Designing an antibody Fv against molybdopterin converting factor subunit 1

A lysine, with its long arm and charged tip, stood out on one strand of this site, flanked by a greasy leucine and methionine. It belonged to our target, molybdopterin converting factor subunit 1 from a Thermoplasmatota archaeon. Every structure and outcome here was a model's prediction, and none was tested at the bench.

The target sequence was: MSEESEVLVKFFASARDIVGKKDLKMEIQQNWKVEDVLETIFKKYPELEEMEDQLLISVNKDRTKKNEVLKDGDEIAVMPPVTGG

The starting Fv was: VH: EVQLVESGGGLVQPGGSLRLSCAASGFTFSKSTMHWVRQAPGKGLEWVSAIGGTFGYIYYADSVKGRFTISRDNSKNTLYLQMNSLRAEDTAVYYCARLLGDFYPPLPFEDVWGQGTLVTVSS VL: DIQMTQSPSSLSASVGDRVTITCQASQDIIDFLNWYQQKPGKAPKLLIYDASTLQTGVPSRFSGSGSGTDFTFTISSLQPEDIATYYCQQNFDDPRTFGQGTKVEIK

Computed backbone of the complex, before any changes:
């Protein structure tokens, strides 16, 4: 029996404009990290991949956790750099 | 193997009640969003209700809101639909399903439906 | 609720014919559209998701296209086993909604 988990991916600012929705519910496989989620997203939204180096990524509002294995119910935020307001 | 099996359908009078069950196996039920979809005889598919796994949200179609209650028992891997104040237009085959989410990775994914259980609302 | 309108309601075609079904959403749903096949007496089966992506194991004669509000489903060469009713379904917003279905028959 494979172990499925579900995460919520939230998109802000220009990332949201590229995707067209503020969030997506995504099922992930065991031992997935943010990198695996982003790779899947970039296949559909290559414009977002073009800005990958500039994206700010957090897991449950914690940017230090982007390299940890994702858990069921994790919230991943994808945010481009803030421009002055 | 991934399976969904509905039960609890039958003949019921208008205004009556019926509870449908859906036994799930072969996947992590507690984390999956589950759906009820119905199909009146000779008609198209109509989405009825959904209940989230991890995030816990519940949705109803307007046609059933206030009369139907979706629930789940994760310890028994079972989805339920409590149907109250039944009307003739509720006559349908009721399917339980695990449907594709907002965005689903290519592998492994299965959109899974049960065989359906018939509910007939007639005097 | 997002309303989905399919056309035609039914069609009859010969084996080998190209079959086209259209689906129109009442608002922009981007590409959050699925196509299901339902054979008589069976539960629905997902064929296409994200408007154009074939589900694993689905024959390549099936295809989908479109974005926004207008979507097209095509069977490039109709086979006898393709007798079914086909439904579009949006998963952009809840409640998910289906088109009314298109019944495909063999002449």
């Amino acid at each position: 029996m494979s172990e499925e988990s579900e995460v919520l991916v939230k998109f802000f600012a220009s990332a949201r404009d590229i995707v067209g929705k503020k969030d997506l519910k995504m099922e992930i496989q065991q031992n997935w990290k943010v990198e695996d989620v982003l790779e899947t997203i970039f296949k559909k939204y290559p414009e977002l991949e073009e800005m990958e180096d500039q994206l700010l990524i957090s897991v449950n509002k914690d940017r230090t956790k982007k390299n940890e294995v994702l858990k069921d119910g994790d919230e991943i935020a994808v945010m481009p750099p803030v421009t002055g307001g | 193997e991934v399976q969904l099996v509905e039960s609890g359908g039958g003949l019921v009078q208008p205004g009556g009640s019926l509870r449908l069950s859906c036994a799930a196996s072969g996947f992590t039920f507690s984390k999956s969003t589950m759906h009820w979809v119905r199909q009146a005889p000779g008609k198209g598919l109509e989405w009825v209700s959904a209940i989230g796994g991890t995030f816990g949200y519940i949705y109803y179609a307007d046609s059933v809101k206030g009369r139907f209650t979706i629930s789940r028992d994760n310890s028994k891997n079972t989805l339920y639909l409590q149907m109250n104040s039944l009307r003739a237009e509720d006559t349908a085959v009721y399917y339980c399903a695990r449907l594709l989410g907002d965005f689903y990775p290519p592998l492994p994914f299965e959109d899974v439906w049960g065989q359906g259980t018939l509910v007939t609302v007639s005097s | 609720d997002i309303q989905m309108t399919q056309s035609p309601s039914s069609l009859s075609a010969s084996v080998g014919d190209r079959v086209t079904i259209t689906c129109q959403a009442s608002q922009d749903i981007i590409d959050f559209l699925n196509w299901y096949q339902q054979k008589p007496g069976k539960a629905p089966k997902l064929l296409i998701y994200d408007a154009s992506t074939l589900q694993t194991g689905v024959p390549s004669r099936f295809s989908g296209s479109g974005s926004g509000t207008d979507f097209t489903f095509t069977i490039s060469s109709l086979q006898p086993e393709d007798i079914a009713t086909y439904y579009c379904q949006q998963n952009f917003d809840d409640p998910r909604t289906f088109g009314q279905g298109t019944k495909v028959e063999i002449k």

Numbering ran sequentially along each chain, without an antibody scheme. I will mark binder residues as heavy or light; all others belong to the target. Our lysine was K25, in the strand stretch L24 to E27. The site also took in strand residues E6 to L8, a helix carrying T40, I41, K43 and K44, and nearby loops. The starting Fv could not be placed on it with confidence.

Variant 1 combined heavy F29→I in CDR-H1 with heavy D102→P in CDR-H3, and it ranked about level with the start. One substitution trimmed an aromatic ring, and the other exchanged a charge for a stiffer backbone. Neither design settled into a reliable position, so there were no contacts to compare, and the start was kept.

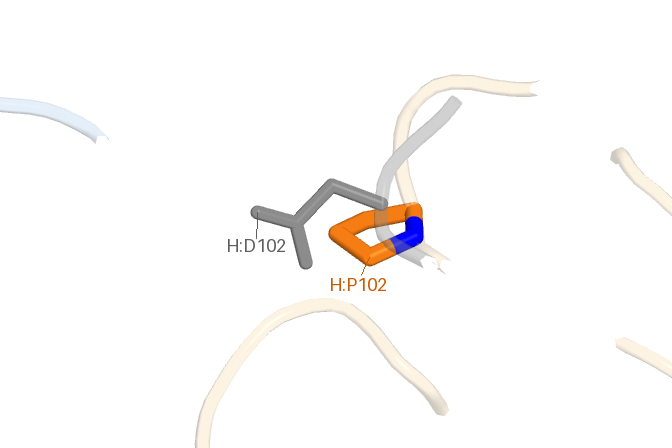
Heavy D102→P, with the old binder laid onto the new pose and no target residue close enough to draw; in the close-ups, old side chains are gray, new ones orange and target residues blue. In every panel, a dashed line is a polar contact in that particular model; the description keeps to bonds found in a majority of the models.

Variant 2 carried heavy Y104→G in CDR-H3 and light F92→D in CDR-L3, and it ranked worse than the start. Two aromatic rings gave way to a flexible glycine and a short acid. The binding mode remained uncertain, so contacts offered no explanation.

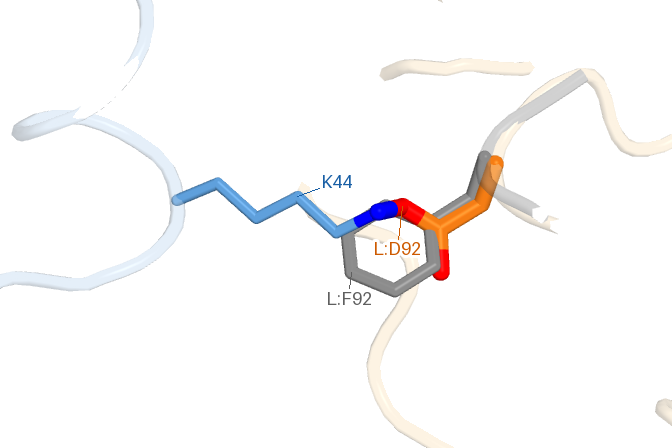
Light F92→D with target K44, the old binder laid onto the new pose.

Variant 3 paired heavy L107→H in CDR-H3 with light F92→D, and it was predicted to bind better than the start. A definite pose appeared. Heavy H107 lay against E27 and hydrogen-bonded to it, something a leucine side chain cannot do, while light D92 just grazed G20 and K21. The histidine seemed the likelier contributor, though it was not tested alone. Both substitutions were carried forward.

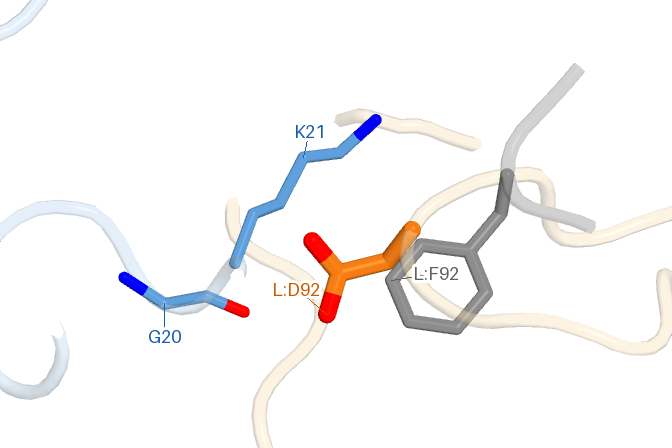
Light F92→D beside target G20 and K21.

In variant 4, heavy F55→Y in CDR-H2 and heavy D102→Y were predicted to be very harmful relative to that new best design. Heavy F55 had rested across E6, V7, L8, K25 and G73, whereas heavy D102 had only brushed K25. Now no dependable pose remained. The added hydroxyl may have fitted poorly on that patch, or the new ring in CDR-H3 may have crowded the loop.

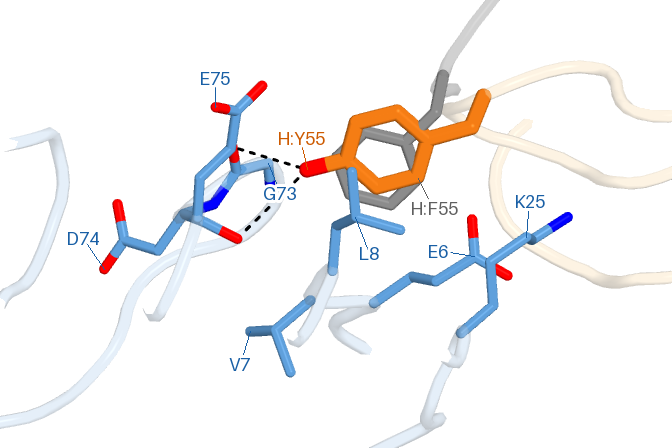
Heavy F55→Y among target E6, V7, L8, K25, G73, D74 and E75.

Variant 5, with heavy T33→A in CDR-H1 and light F32→L in CDR-L1, ranked far worse than the best design so far. Heavy T33 had hydrogen-bonded to K25, and light F32 had leaned on K21 and K44. Alanine lacked the hydroxyl, and leucine offered less surface to those lysine arms. Either loss might explain why the Fv could no longer be placed reliably.

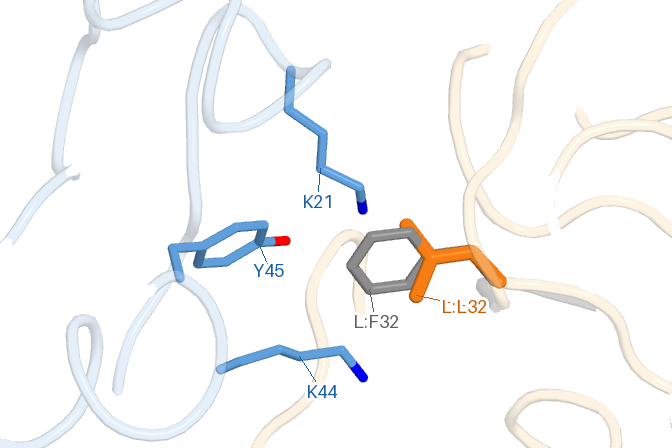
Light F32→L with target K21, K44 and Y45, the variant laid onto the earlier pose.

Variant 6 changed two CDR-H3 neighbors, heavy F103→Y and heavy Y104→L, and the pair was predicted to be harmless, with no real gain. The new tyrosine hydrogen-bonded to E6 but let go of M26 and E27. The leucine kept the backbone hydrogen bond with K25 and the contacts with L24, I41 and K44, while losing M26 and T40. Elsewhere, heavy D102 gained a salt bridge to K21, while heavy H107 lost its bond to E27. Gains and losses apparently balanced, and variant 3 remained the best design so far.

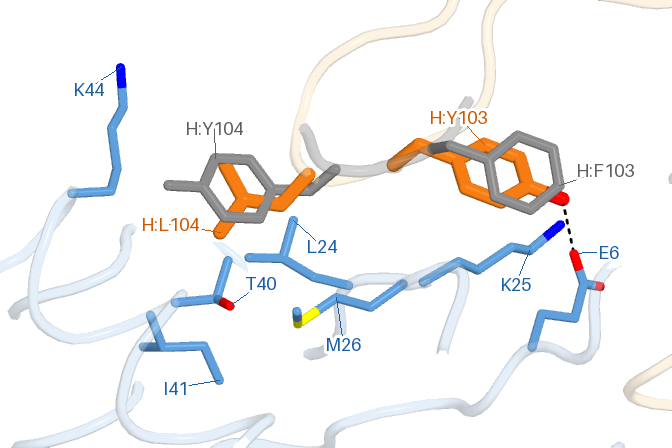
Heavy Y104→L and heavy F103→Y with target E6, L24, K25, M26, T40, I41 and K44.

For variant 7, the substitutions were heavy Y57→T in CDR-H2 and light D31→A in CDR-L1, and the result was much inferior by the score. Heavy Y57 had covered L8, and light D31 had formed a salt bridge with K44. Removing a hydrophobic contact and a charge pair together left no trustworthy pose, and their effects could not be separated.

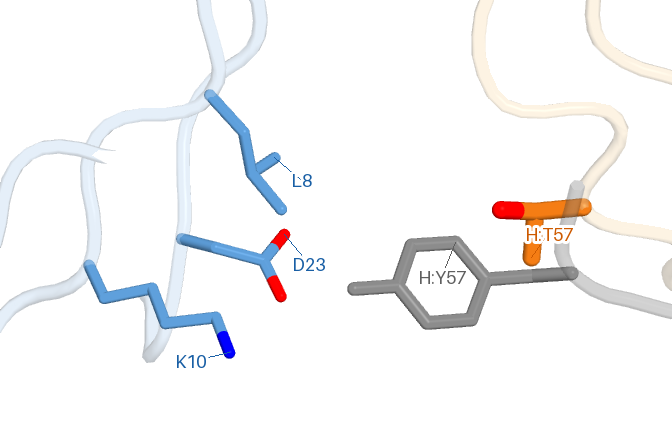
Heavy Y57→T near target L8, K10 and D23.

Variant 8 brought together heavy Y104→Q and light F32→Y, and it was predicted to bind far worse. Heavy Y104 had nestled among L24, M26, T40, I41 and K44, between strand and helix. A polar amide probably suited that largely greasy surface poorly, although the new light-chain hydroxyl near K21 and K44 could also have mattered. The pose became uncertain.

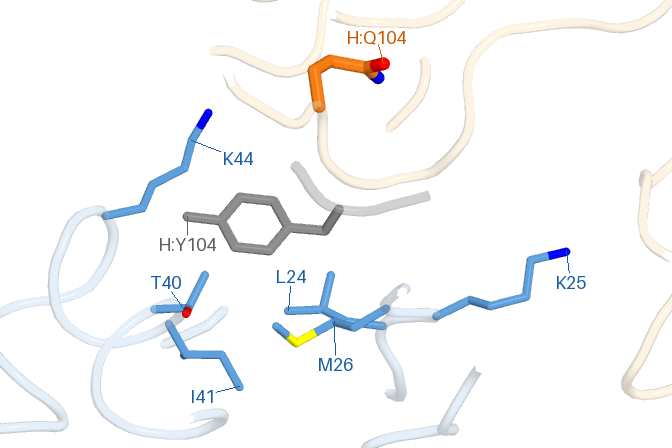
Heavy Y104→Q with target L24, K25, M26, T40, I41 and K44, the variant laid onto the earlier pose.

Variant 9 joined heavy F103→Y to heavy F109→K, both in CDR-H3, and it ranked better than the best design so far. The tyrosine kept the ring's contacts with E6, K25, M26 and E27 and added a hydrogen bond to E6. Around K25, a bond from heavy T33 gave way to a salt bridge from heavy D102 and a backbone bond from heavy K31. Heavy position 109 made no lasting target contact before or after, so any contribution was presumably indirect. Both substitutions were kept.

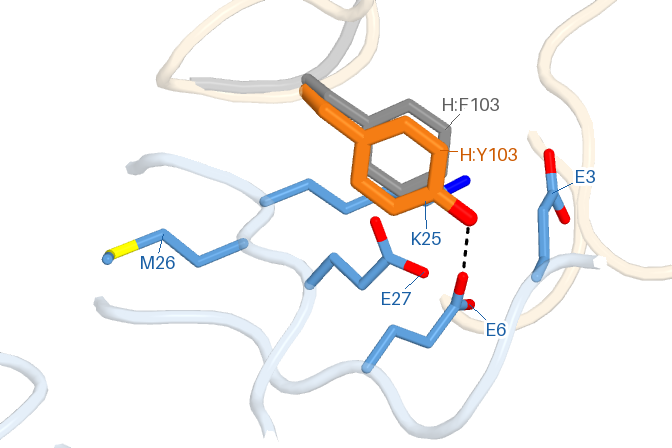
Heavy F103→Y with target E3, E6, K25, M26 and E27.

In variant 10, heavy D102→N and light I30→V, in CDR-L1, were predicted to destabilize that complex greatly. The neutral amide gave up the salt bridge to K25, instead touching K21 and L24 and hydrogen-bonding to D23 and the K25 backbone. The smaller valine met G20 where isoleucine had met Y45, and heavy K31 lost its hold on E6 and K25. The new contacts apparently could not make up for the old.

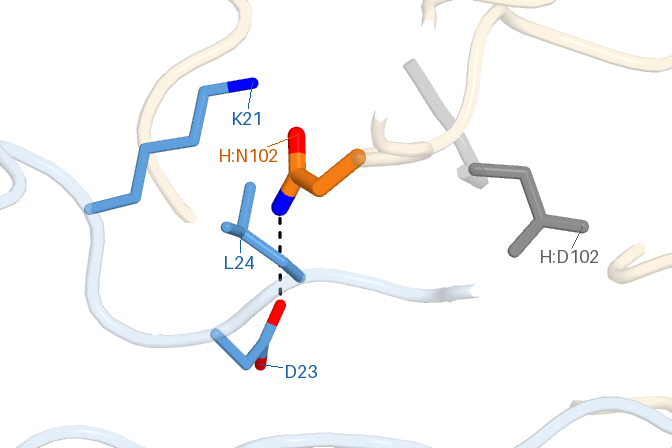
Heavy D102→N with target K21, D23 and L24, the old binder laid onto the new pose.

Variant 11 had heavy Y103→S and light D92→N, and it ranked far worse than variant 9. Serine still hydrogen-bonded to E6 and touched M26, but lacked the ring that had spread over K25 and E27. Asparagine kept the backbone bond to K21 but lost the salt bridge. The pose shifted, and heavy D102 lost its pairing with K25. Keeping the hydrogen bonds seemed insufficient without the ring and the charge.

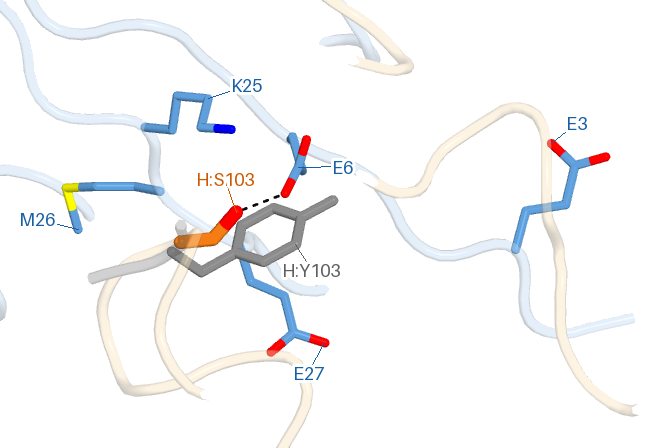
Heavy Y103→S with target E3, E6, K25, M26 and E27.

Variant 12, heavy F29→I with heavy Y104→V, was far inferior by the score. Heavy F29 had made no persistent target contact, whereas heavy Y104 had bridged strand and helix, even hydrogen-bonding to the T40 backbone. No reliable pose survived. Short, branched valine may have failed to reach where leucine had, though an indirect effect through CDR-H1 remained possible.

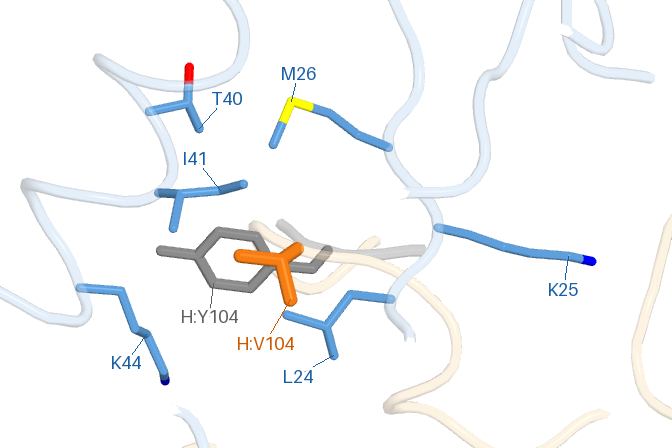
Heavy Y104→V with target L24, K25, M26, T40, I41 and K44.

Variant 13 combined heavy T33→D with heavy Y104→W and was predicted to bind worse. Where threonine had skimmed K25, aspartate made a salt bridge, but heavy D102 lost its own, so the lysine simply changed partners. Tryptophan kept the tyrosine's packing and reached Y45, yet dropped the bond to the T40 backbone. Heavy Y103 also left M26. The extra charge and bulk seemed to displace contacts as much as add them.

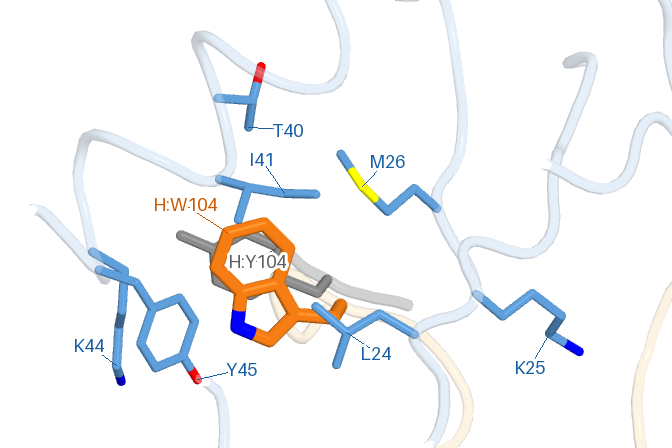
Heavy Y104→W with target L24, K25, M26, T40, I41, K44 and Y45.

With heavy K31→Y in CDR-H1 and light F32→I, variant 14 ranked far worse. The lysine had suited an acidic corner, pairing with D72, lying against E6 and hydrogen-bonding to the E4 backbone. Tyrosine retained only the backbone bond to K25. The isoleucine held K44 but lost Y45, and the heavy D102 salt bridge disappeared too. Losing the positive charge plausibly contributed.

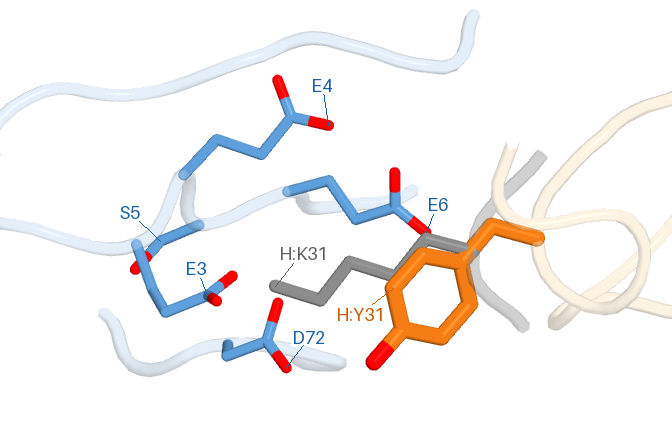
Heavy K31→Y with target E3, E4, S5, E6 and D72.

Variant 15 contained heavy K31→S and heavy Y104→Q, a pair predicted to be strongly harmful. Serine could not replace the salt bridge to D72, and glutamine again put a polar group where the ring had met L24, M26 and I41. With both anchors altered, the Fv had no well-defined position, and variant 9 stayed the best design so far.

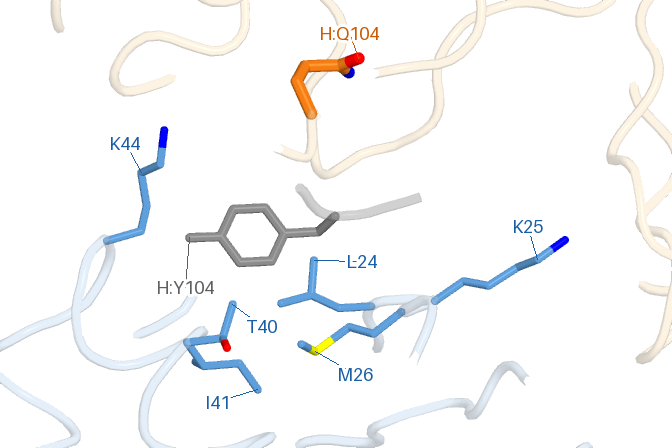
Heavy Y104→Q with target L24, K25, M26, T40, I41 and K44, the variant laid onto the earlier pose.

Variant 16 introduced heavy P105→N in CDR-H3 and light F32→M, and it was superior by the score. The pose shifted. Proline had rested on T40, but asparagine lay along K25, M26 and E27, hydrogen-bonding to K25 and to the backbones of K25 and E27. Unlike proline, it could donate hydrogen bonds, which probably suited this strand. Heavy Y103 moved over to T40 and K44. Light M32 gave up the ring's contacts with K44 and Y45, and heavy K31 lost its bonds to E4 and K25, so those anchors seemed specific to the earlier pose. Both substitutions were carried forward.

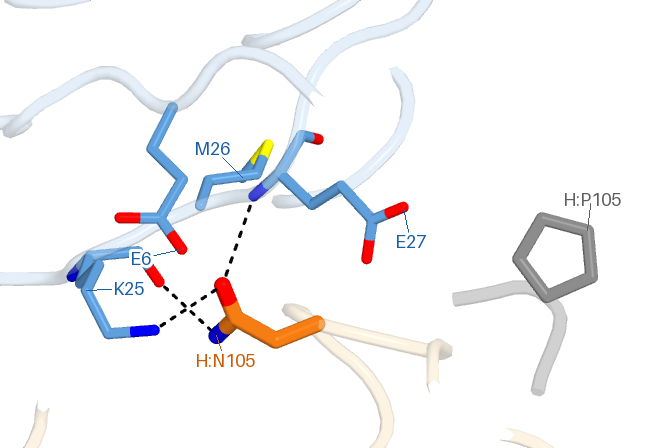
Heavy P105→N with target E6, K25, M26 and E27, the old binder laid onto the new pose.

In variant 17, heavy F55→W and heavy E110→R, in CDR-H3, were predicted to bind far worse than that design. Heavy F55 had still covered E6, V7, L8, K25 and G73, while heavy E110 had hardly met M1. The pose lost its definition. As with tyrosine earlier, a larger ring may have overfilled this patch, although the charge reversal could also have disturbed CDR-H3.

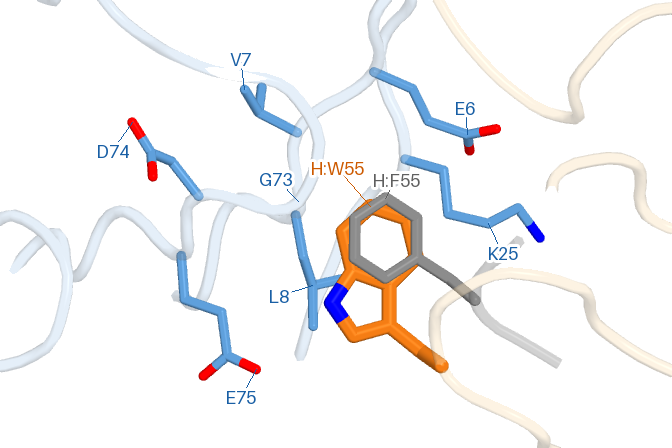
Heavy F55→W among target E6, V7, L8, K25, G73, D74 and E75.

Variant 18 made heavy Y103→L and heavy N105→T, and it ranked far worse than the best design so far. Leucine had no hydroxyl for the T40 backbone and no ring to lay against K44. Threonine was probably too short to reproduce asparagine's bonds along K25 to E27. No convincing placement remained.

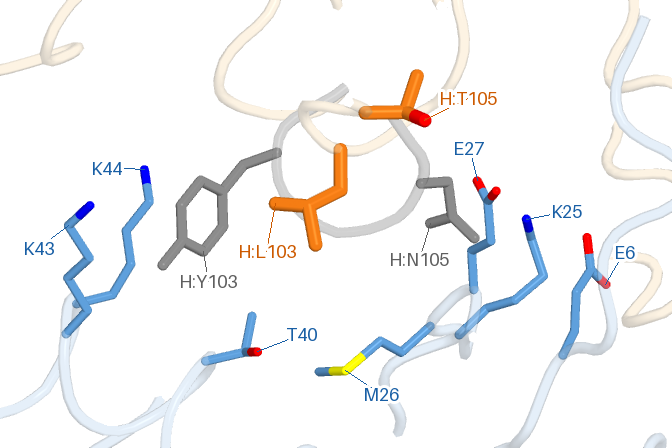
Heavy N105→T and heavy Y103→L with target E6, K25, M26, E27, T40, K43 and K44, the variant laid onto the earlier pose.

The overall best was variant 16, which ranked far better than the start, with a moderately confident predicted interface. It carried heavy F103→Y, P105→N, L107→H and F109→K, together with light F32→M and F92→D.

Its sequences were: VH: EVQLVESGGGLVQPGGSLRLSCAASGFTFSKSTMHWVRQAPGKGLEWVSAIGGTFGYIYYADSVKGRFTISRDNSKNTLYLQMNSLRAEDTAVYYCARLLGDYYNPHPKEDVWGQGTLVTVSS VL: DIQMTQSPSSLSASVGDRVTITCQASQDIIDMLNWYQQKPGKAPKLLIYDASTLQTGVPSRFSGSGSGTDFTFTISSLQPEDIATYYCQQNDDDPRTFGQGTKVEIK

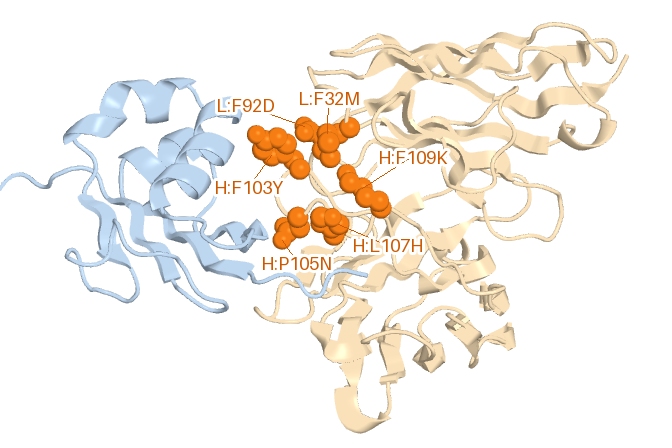
The whole final complex, with the target pale blue, the binder pale orange and side chains differing from the start as orange spheres.

So what did this target want? Substitutions always came in pairs, so single-position preferences were inferences. The predictions favored a CDR-H3 that followed the K25 to E27 strand, with an amide at heavy 105 and a hydrogen-bonding histidine at heavy 107 facing E27. They favored a large hydrophobic side chain at heavy 104, preferably tyrosine, over L24, M26, T40 and I41, with its backbone bonded to the strand. Tyrosine at heavy 103 supplied a ring and a hydroxyl for the helix. In CDR-H2, phenylalanine at heavy 55 covered the patch around V7 and L8, beside a hydrogen bond from heavy T54 to E6. Acids at light 92 and 93 paired with K44 and K21, respectively.

The predictions argued against small or strongly polar residues at heavy 104, larger rings at heavy 55, loss of the ring at heavy 103, and removal of charges that already had partners. They also gave little reward for offering K25 a second acid.